A binder at this site on a Sel1 repeat-containing protein from Bradyrhizobium must accommodate mixed chemistry: the largely helical surface sets long, positively charged arginines beside nonpolar alanines and leucines. Covering nonpolar surface generally pays, whereas shielding a charge from water is costly unless it gains a partner.

Target sequence: MPLCSGIPLAERGNAAAQSYLGFLFETGRGVPQDIVEASKWLNLSTAAAPPPVREARVRIRDAVTTKMTRGEIAQARLRALEWAPSREH

Starting nanobody (VHH) sequence: QVQLVESGGGLVQPGGSLRLSCAASGFTFSSFQMTWVRQAPGKGPEWIADIEGDRAYFRDDSTKGRFTISRDNAKNTLYLQMTSLKPEDTALYYCTAEEPGPGYSLSDKFYRGPGTQVTVSS

In silico complex, binder last:
């Protein structure tokens, strides 16, 4: 998924795009690395995922969680809870 | 069904103290991780502390040593004791509850209350 098209899709609530954006923030590819923001997007992707793929998204999120402090995990969840999809313009 | 109701907020002078309560119902209180969060106007949510079983965890910054989290499983109530309050502590304070186990959705395993306002002002 190209970086340019992935970000707008993620902001509109697309679960696959959100998972990809999480990967970009985890690795620092095209954006400065930010594990909290990565985990935020992975939490959102898990919540938006249809049932057949949810378990795979949970495993990806949980793998990232193993690299995080308790405070970072809590902040990522809170950011995800506050997030809302962008409106169409 | 699941309900979290905060109380104990109000207006207090700098240096003062408040004890916040979060009354819980609709779930097995003792098995959930309970958390205090605050949100000041124009800012994102800020994790303060949580408690899992009998073990408390706190953010490692300006609230350290001033705030204490506790729970009373017999009363299904979570507490936040705040001392030496500063104007920077002004925010909406709310509790959250998280069920143990794998979460597929934020709403499946995670609940939040409406909050209680804390205002620290001369």
């Amino acid at each position: 998924m190209p970086l340019c098209s992935g970000i707008p899709l993620a902001e509109r609530g697309n679960a696959a795009a959100q998972s990809y954006l999480g990967f970009l923030f985890e690795t620092g590819r095209g954006v400065p690395q930010d594990i909290v923001e990565a985990s935020k997007w992975l939490n959102l992707s898990t919540a938006a995922a249809p049932p057949p793929v949810r378990e795979a998204r949970v495993r990806i999120r949980d793998a990232v969680t193993t690299k995080m402090t308790r405070g970072e995990i809590a902040q990522a969840r809170l950011r995800a809870l506050e997030w809302a999809p962008s409106r169409e313009h | 069904q699941v309900q979290l109701v905060e109380s104990g907020g109000g207006l207090v002078q700098p240096g003062g103290s408040l004890r916040l309560s979060c009354a819980a119902s609709g779930f097995t209180f003792s098995s959930f991780q309970m958390t205090w969060v605050r949100q000041a106007p124009g800012k994102g949510p800020e994790w303060i502390a949580d408690i899992e079983g009998d073990r408390a965890y706190f953010r490692d910054d300006s609230t350290k040593g001033r705030f204490t989290i506790s729970r009373d499983n017999a009363k299904n109530t979570l507490y936040l004791q705040m001392t030496s309050l500063k104007p920077e502590d002004t925010a909406l304070y709310y509790c959250t509850a998280e069920e143990p186990g794998p979460g597929y959705s934020l709403s499946d395993k995670f609940y939040r209350g409406p909050g209680t306002q804390v205002t620290v002002s001369s």

Numbering runs sequentially along each chain and follows no antibody scheme. All structures and outcomes come from computational prediction, not measurement.

In the starting complex, binder Gln33, Asp50, Glu52 and Tyr57, from the CDR1 and CDR2 loops, surround target Arg70. The CDR3 loop reaches target Arg54, Arg61, Arg77 and Leu81, while the framework meets target Gln75, Leu78 and Glu82. Each candidate edits the working design, the best nanobody so far.

## Candidate 1

Asp50Gln/Leu106Ile ranks worse than the starting design. The edits remove the charge that pairs with target Arg70 and reshape a side chain resting on target Ala47, Ala80 and Leu81. Either could be responsible, and no reliable pose emerges to separate them.

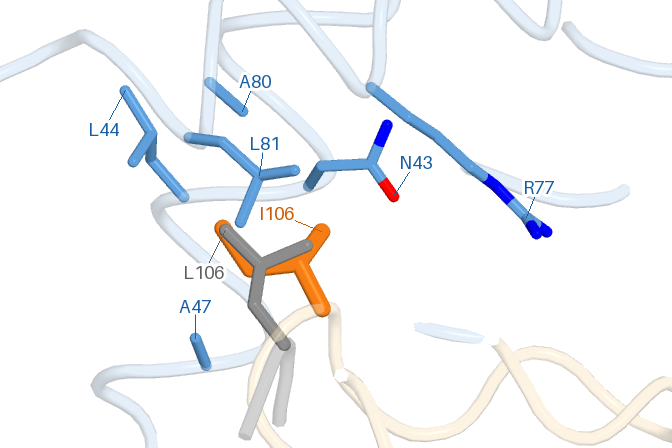
Leu106Ile near target Ala47, Ala80 and Leu81, with the old side chain gray, the new one orange and target residues blue. These views use one predicted model apiece and draw its polar contacts as dashes; the text follows the consensus of the predictions, so the two can differ.

## Candidate 2

Asp50Trp/Glu98Trp is predicted to weaken binding. Bulky neutral rings replace the acids that form salt bridges with target Arg70 and Arg77. Lost charge pairing or crowding may explain this, although the new geometry is uncertain.

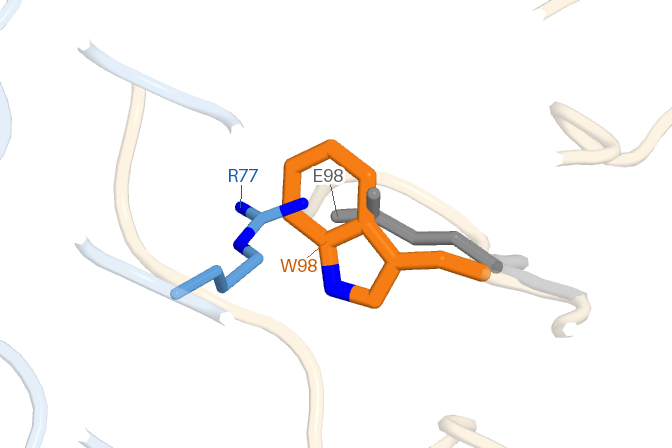
Glu98Trp beside target Arg77, overlaid on the earlier pose.

## Candidate 3

Tyr104Arg is computed to be favorable and enters the working design. The CDR3 tyrosine lies against target Arg54 and Val58; the arginine instead contacts target Arg77 and makes a backbone hydrogen bond with target Arg61. These contacts may outweigh the cost of bringing positive charges together.

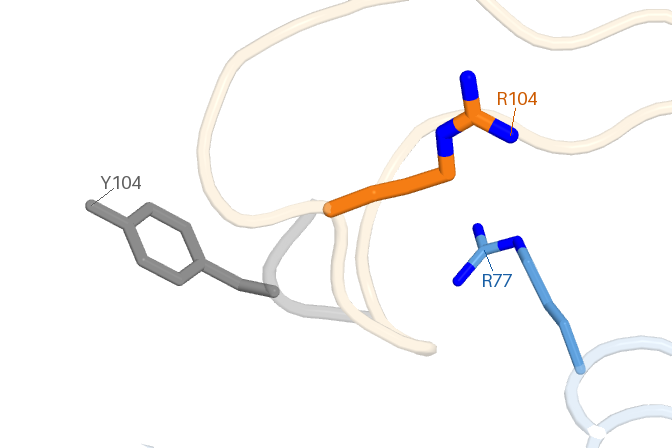
Tyr104Arg beside target Arg77, with the old binder overlaid on the new pose.

## Candidate 4

With Gln33Asp, predicted binding is much weaker. The glutamine hydrogen-bonds to target Arg70. Aspartate is shorter but complementary in charge, and without a dependable pose the size of the loss is unexplained.

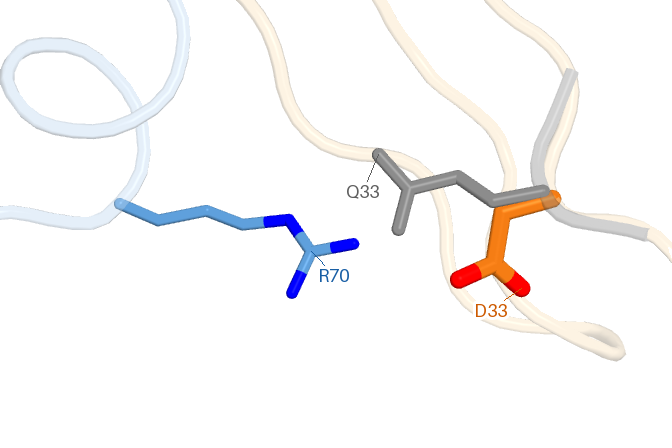
Gln33Asp beside target Arg70, overlaid on the earlier pose.

## Candidate 5

Gly103Thr/Arg104Thr ranks worse. Beforehand, binder Gly103 only grazes target Arg61, while Arg104 engages target Arg61 and Arg77. Short, branched threonines may restrict the loop and reduce its reach, but their placement is unresolved.

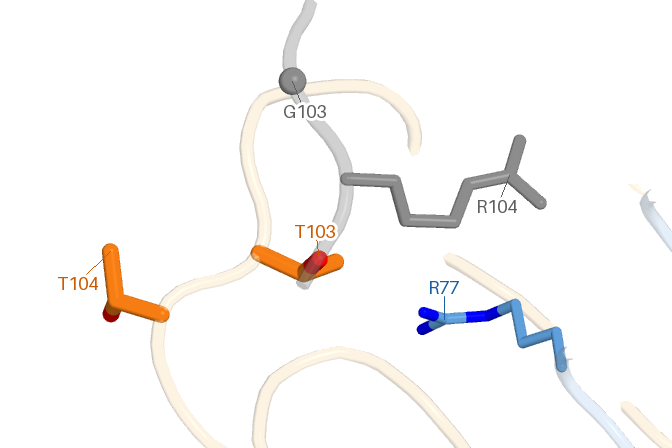
Gly103Thr/Arg104Thr near target Arg77, overlaid on the earlier pose.

## Candidate 6

Glu98Leu/Pro100Leu/Arg104Tyr is computed to be unfavorable. It removes the salt bridge to target Arg77 and the arginine lying against that same residue. Binder Pro100 has no persistent target contact but may shape CDR3. The new pose is too uncertain to assign a cause.

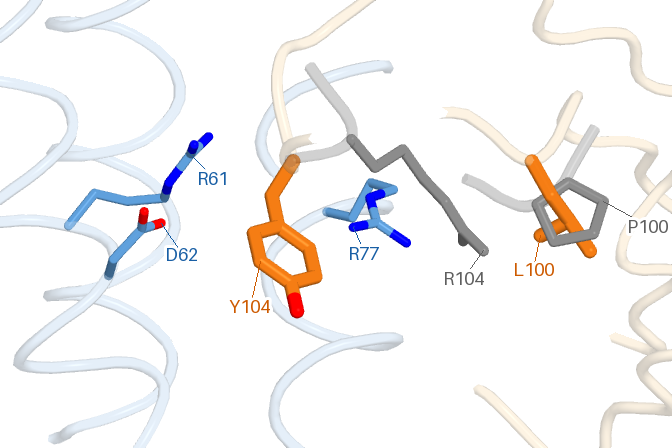
Pro100Leu/Arg104Tyr with target Arg61, Asp62 and Arg77.

## Candidate 7

Predicted binding is weaker for Tyr57Arg/Glu98Leu/Arg104Tyr. The aromatic ring against target Arg70 is replaced, along with the acid and arginine that meet target Arg77. No trustworthy structure shows which change matters.

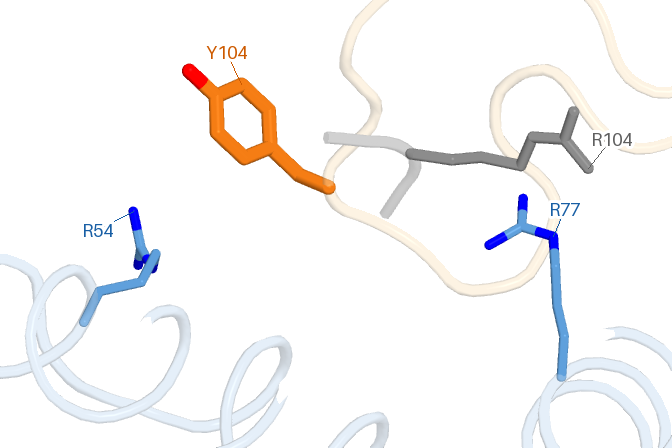
Arg104Tyr with target Arg54 and Arg77, overlaid on the earlier pose.

## Candidate 8

Gln33Asp/Tyr57Arg/Arg104Tyr ranks far better and becomes the working design. In a shifted pose, binder Asp33 forms a salt bridge with target Arg70, position 57 moves from target Arg70 to Thr69, and the restored Tyr104 meets target Thr66. Binder Thr35 settles against target Gly71 and Ala74, and binder Pro45 against target Arg79, while binder Asp50 and Glu52 lose their salt bridges to target Arg70.

Each edit has already appeared in a poorer candidate, so the benefit seems to depend on the combination. The shift may let the short aspartate pair productively with the target arginine.

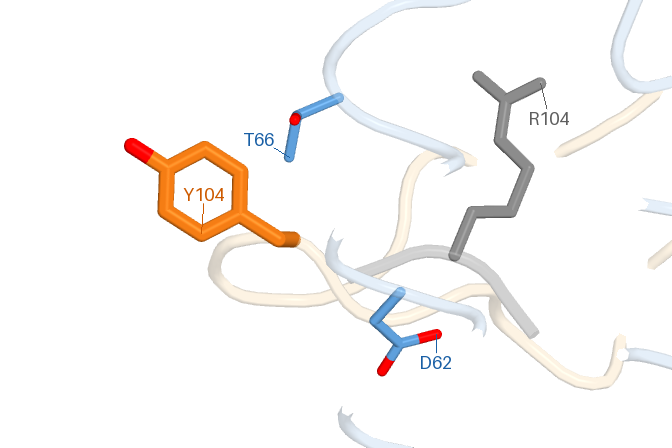
Arg104Tyr near target Asp62 and Thr66, with the old binder overlaid on the new pose.

## Candidate 9

Arg57Tyr/Phe58Tyr/Ser105Asp is predicted to be severely damaging. In the working design, Arg57 contacts target Thr69, Phe58 has no stable partner, and Ser105 brushes target Asp62. Losing the arginine or placing acid near acid could be costly, though the variant cannot be positioned reliably.

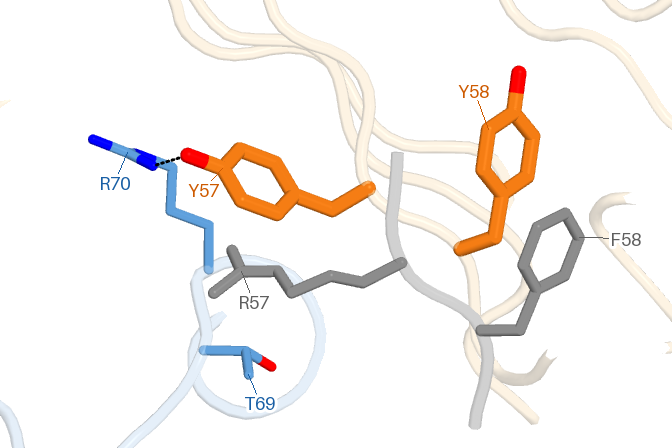
Arg57Tyr/Phe58Tyr near target Thr69 and Arg70.

## Candidate 10

Glu98Arg/Leu106Ile ranks far worse. Binder Glu98 now pairs with target Arg70 and Arg77, so reversing its charge probably introduces repulsion. Isoleucine may also disturb the leucine's fit against target Arg61, Thr65, Ile73 and Arg77. The resulting contacts are undetermined.

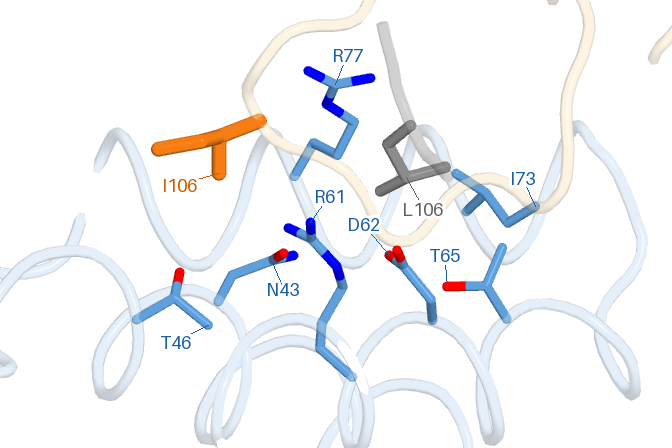
Leu106Ile among target Arg61, Thr65, Ile73 and Arg77, overlaid on the earlier pose.

## Candidate 11

Ser107Thr/Phe110Tyr is predicted to weaken binding greatly. The pose changes, and position 107 loses its backbone hydrogen bond with target Arg77. Binder Phe110 covers target Ala74, Arg77, Leu78 and Leu81, whereas tyrosine keeps only Leu81 and hydrogen-bonds to target Glu82. That polar contact apparently cannot repay the losses.

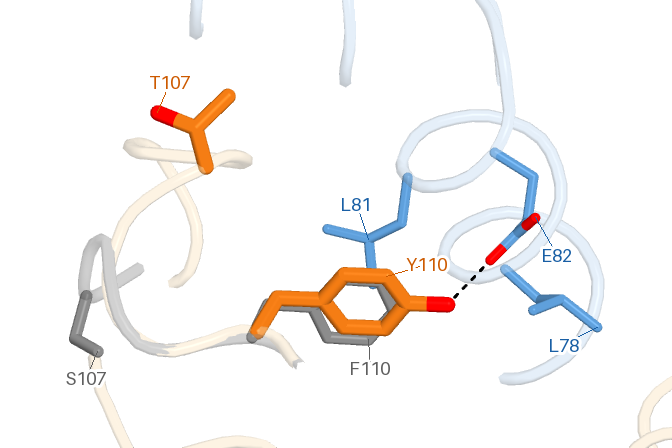
Ser107Thr/Phe110Tyr near target Leu78, Leu81 and Glu82, with the old binder overlaid on the new pose.

## Candidate 12

Arg57Thr/Glu98Trp is computed to be highly unfavorable. The shorter threonine loses hold of target Thr69, and tryptophan trades the glutamate's salt bridges for packing against target Arg70 and Ile73. Binder Asp50 also loses its hydrogen bond to the target Arg70 backbone, suggesting that CDR2 sits less well.

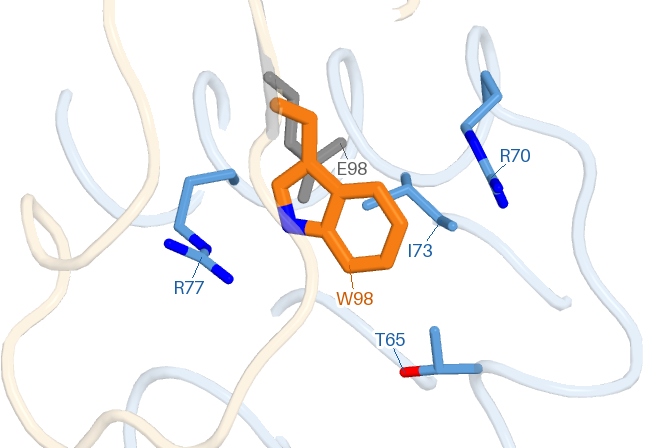
Glu98Trp among target Thr65, Arg70, Ile73 and Arg77.

## Candidate 13

For Glu52Ile/Arg57Gln/Phe110Pro, predicted binding is far weaker. The original residues rest on target Arg70, Thr69 and the patch around Leu78, respectively. No clear pose results, but proline is unlikely to cover the same surface as phenylalanine and may distort the backbone.

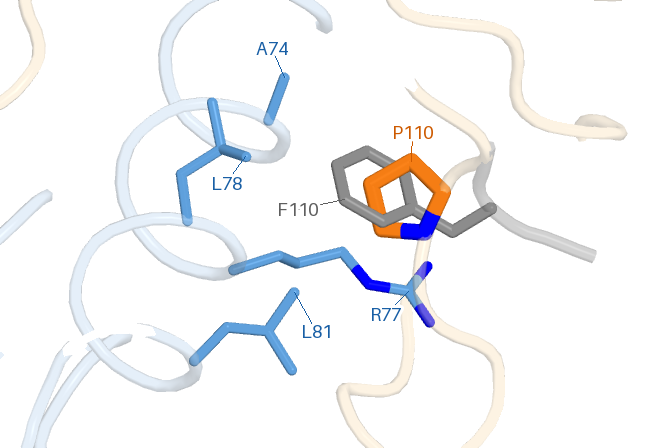
Phe110Pro against target Ala74, Arg77, Leu78 and Leu81, overlaid on the earlier pose.

## Candidate 14

Ser105Arg is predicted to be tolerated, ranking about level, and the working design keeps serine. A marginal contact with target Asp62 gives way to a salt bridge with target Glu55. Binder Glu52 also pairs with target Arg70, while binder Leu106 leaves target Arg77. Exposed salt bridges often add little because water competes for the charges, which may apply here.

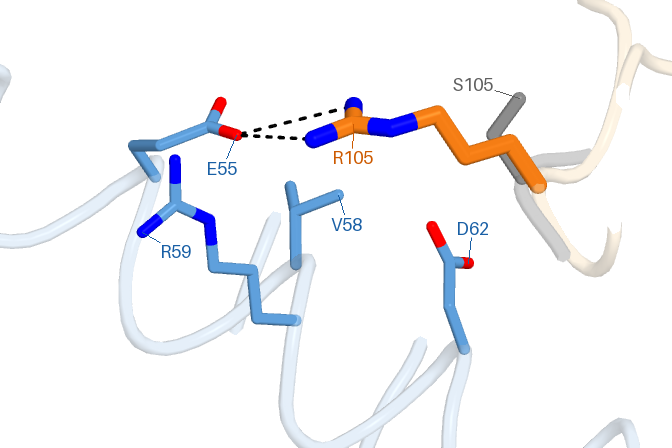
Ser105Arg near target Glu55, Val58, Arg59 and Asp62.

## Candidate 15

Phe32Tyr/Arg57Tyr ranks far worse. Neither residue at binder position 32 holds a target contact. Tyr57 returns to target Arg70 and the pose shifts: binder Asp50 and Glu52 regain their salt bridges, but binder Thr35 leaves target Gly71 and Ala74. This suggests that Arg57 supports the preferred pose, although an indirect effect of position 32 remains possible.

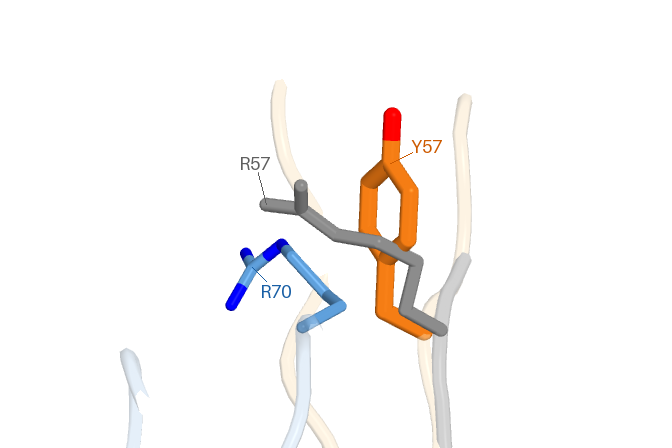
Arg57Tyr beside target Arg70, with the old binder overlaid on the new pose.

## Candidate 16

Glu98Leu/Lys109Arg is predicted to strengthen binding and is carried forward. Position 98 exchanges salt bridges with target Arg70 and Arg77 for nonpolar contact with target Ile73, while position 109 has no lasting target contact before or after. CDR3 rearranges, bringing binder Gly103, Tyr104 and Leu106 to target Arg61, Arg54 and Asn43, respectively.

Leucine against isoleucine is a plausible source of the gain. However, the edits are not tested separately, and Glu98Leu also occurs in the poorer candidates 6 and 7, so any benefit probably depends on context.

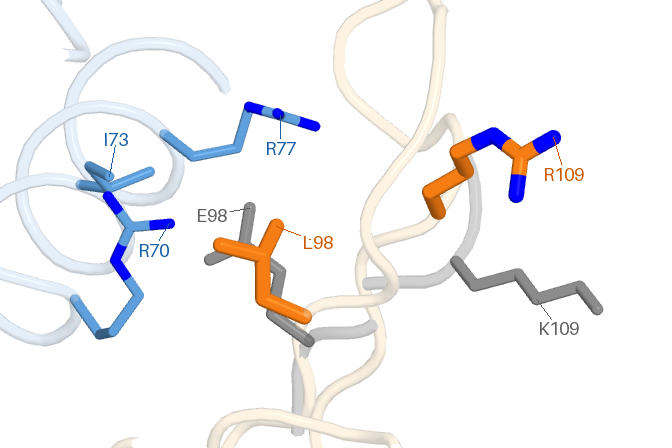
Glu98Leu/Lys109Arg with target Arg70, Ile73 and Arg77.

## Candidate 17

Ser107Met/Phe110Leu is computed to be strongly unfavorable. Leucine retains contact with target Ala74, Arg77 and Leu78 but loses Leu81, which is met instead by methionine at the previously unengaged binder position 107. Dividing this patch between aliphatic side chains may be inferior to covering it with one ring.

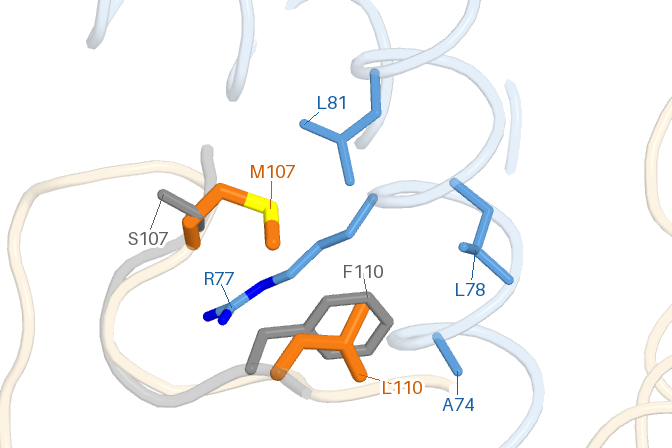
Ser107Met/Phe110Leu against target Ala74, Arg77, Leu78 and Leu81.

## Candidate 18

Leu98Phe/Tyr104Val ranks far worse. It enlarges the side chain on target Ile73 and shrinks the one on target Arg54. Crowding and lost reach are both possible, but the modelled arrangement is too doubtful to confirm either.

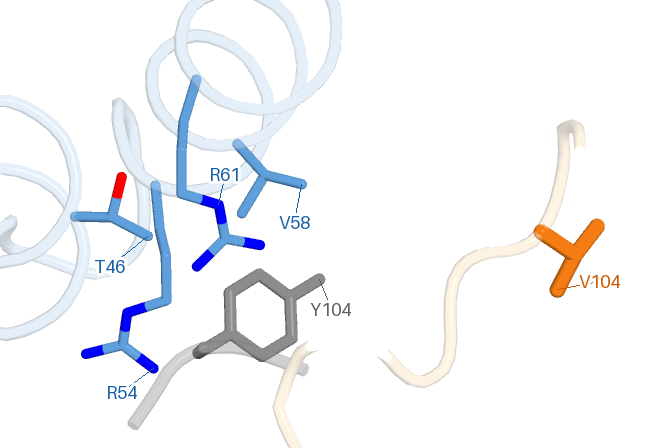
Tyr104Val near target Arg54, Val58 and Arg61, overlaid on the earlier pose.

## Candidate 19

Thr35His/Asp50Leu/Phe110Glu is predicted to be very damaging. Histidine adds bulk where threonine fits against target Gly71 and Ala74, and leucine cannot reproduce the aspartate's hydrogen bonds to the backbone of target Arg70 and Gly71. Glutamate brings charge to the largely nonpolar patch around target Leu78. With no credible pose, any of these may contribute.

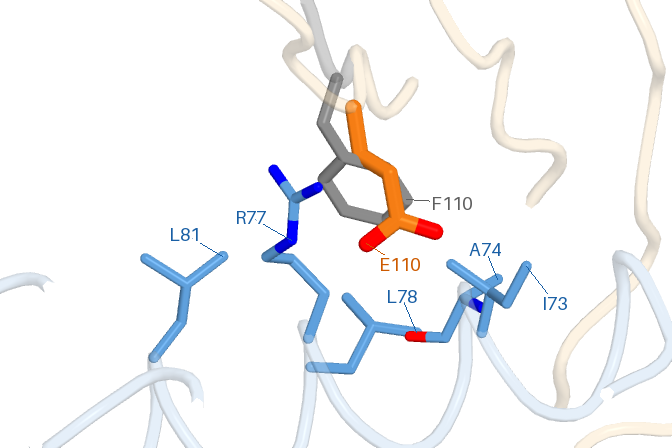
Phe110Glu near target Ala74, Arg77, Leu78 and Leu81, overlaid on the earlier pose.

## Final design and site preferences

Candidate 16 is the best overall. It carries Gln33Asp/Tyr57Arg/Glu98Leu/Lys109Arg, ranks far better than the start, and has a confidently predicted interface.

Final sequence: QVQLVESGGGLVQPGGSLRLSCAASGFTFSSFDMTWVRQAPGKGPEWIADIEGDRARFRDDSTKGRFTISRDNAKNTLYLQMTSLKPEDTALYYCTALEPGPGYSLSDRFYRGPGTQVTVSS

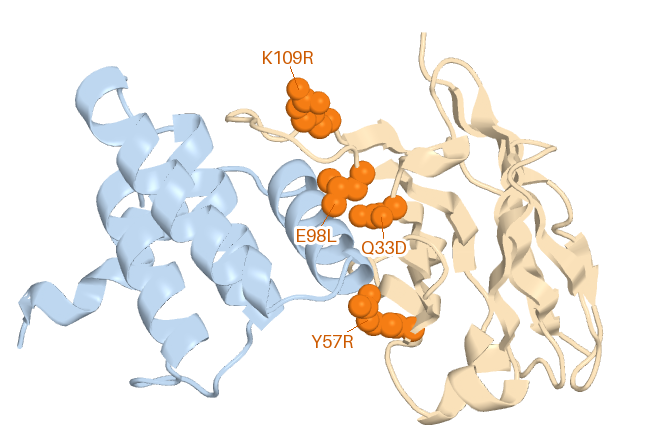
The final complex, with the target pale blue, the binder pale orange and side chains that differ from the start as orange spheres.

Around target Arg70, the predictions favor binder Asp33 for charge pairing, Asp50 for hydrogen bonding to the target backbone, and Arg57 on neighboring target Thr69. The edits at 33 and 57 appear to work together, in a pose that seats the small binder Thr35 against target Gly71 and Ala74.

Along the helical surface, they favor mostly nonpolar packing: binder Phe110 across target Ala74, Arg77, Leu78 and Leu81, binder Leu106 against target Ala47, Ala80 and Leu81, and binder Leu98, introduced with Arg109, on target Ile73. Binder Gly103 and Tyr104 reach target Arg61 and Arg54. The unedited framework residues Val37, Gln39, Pro45 and Trp47 complete the interface along target Gly71 to Glu82.

The predictions disfavor candidates that replace binder Phe110, Leu106, Asp50 or an established Arg57, or that put an aromatic or positive side chain at 98, although this evidence comes from combined edits. Despite the target's many arginines, extra salt bridges do not reliably improve predicted binding; charge appears most useful where it accompanies close packing.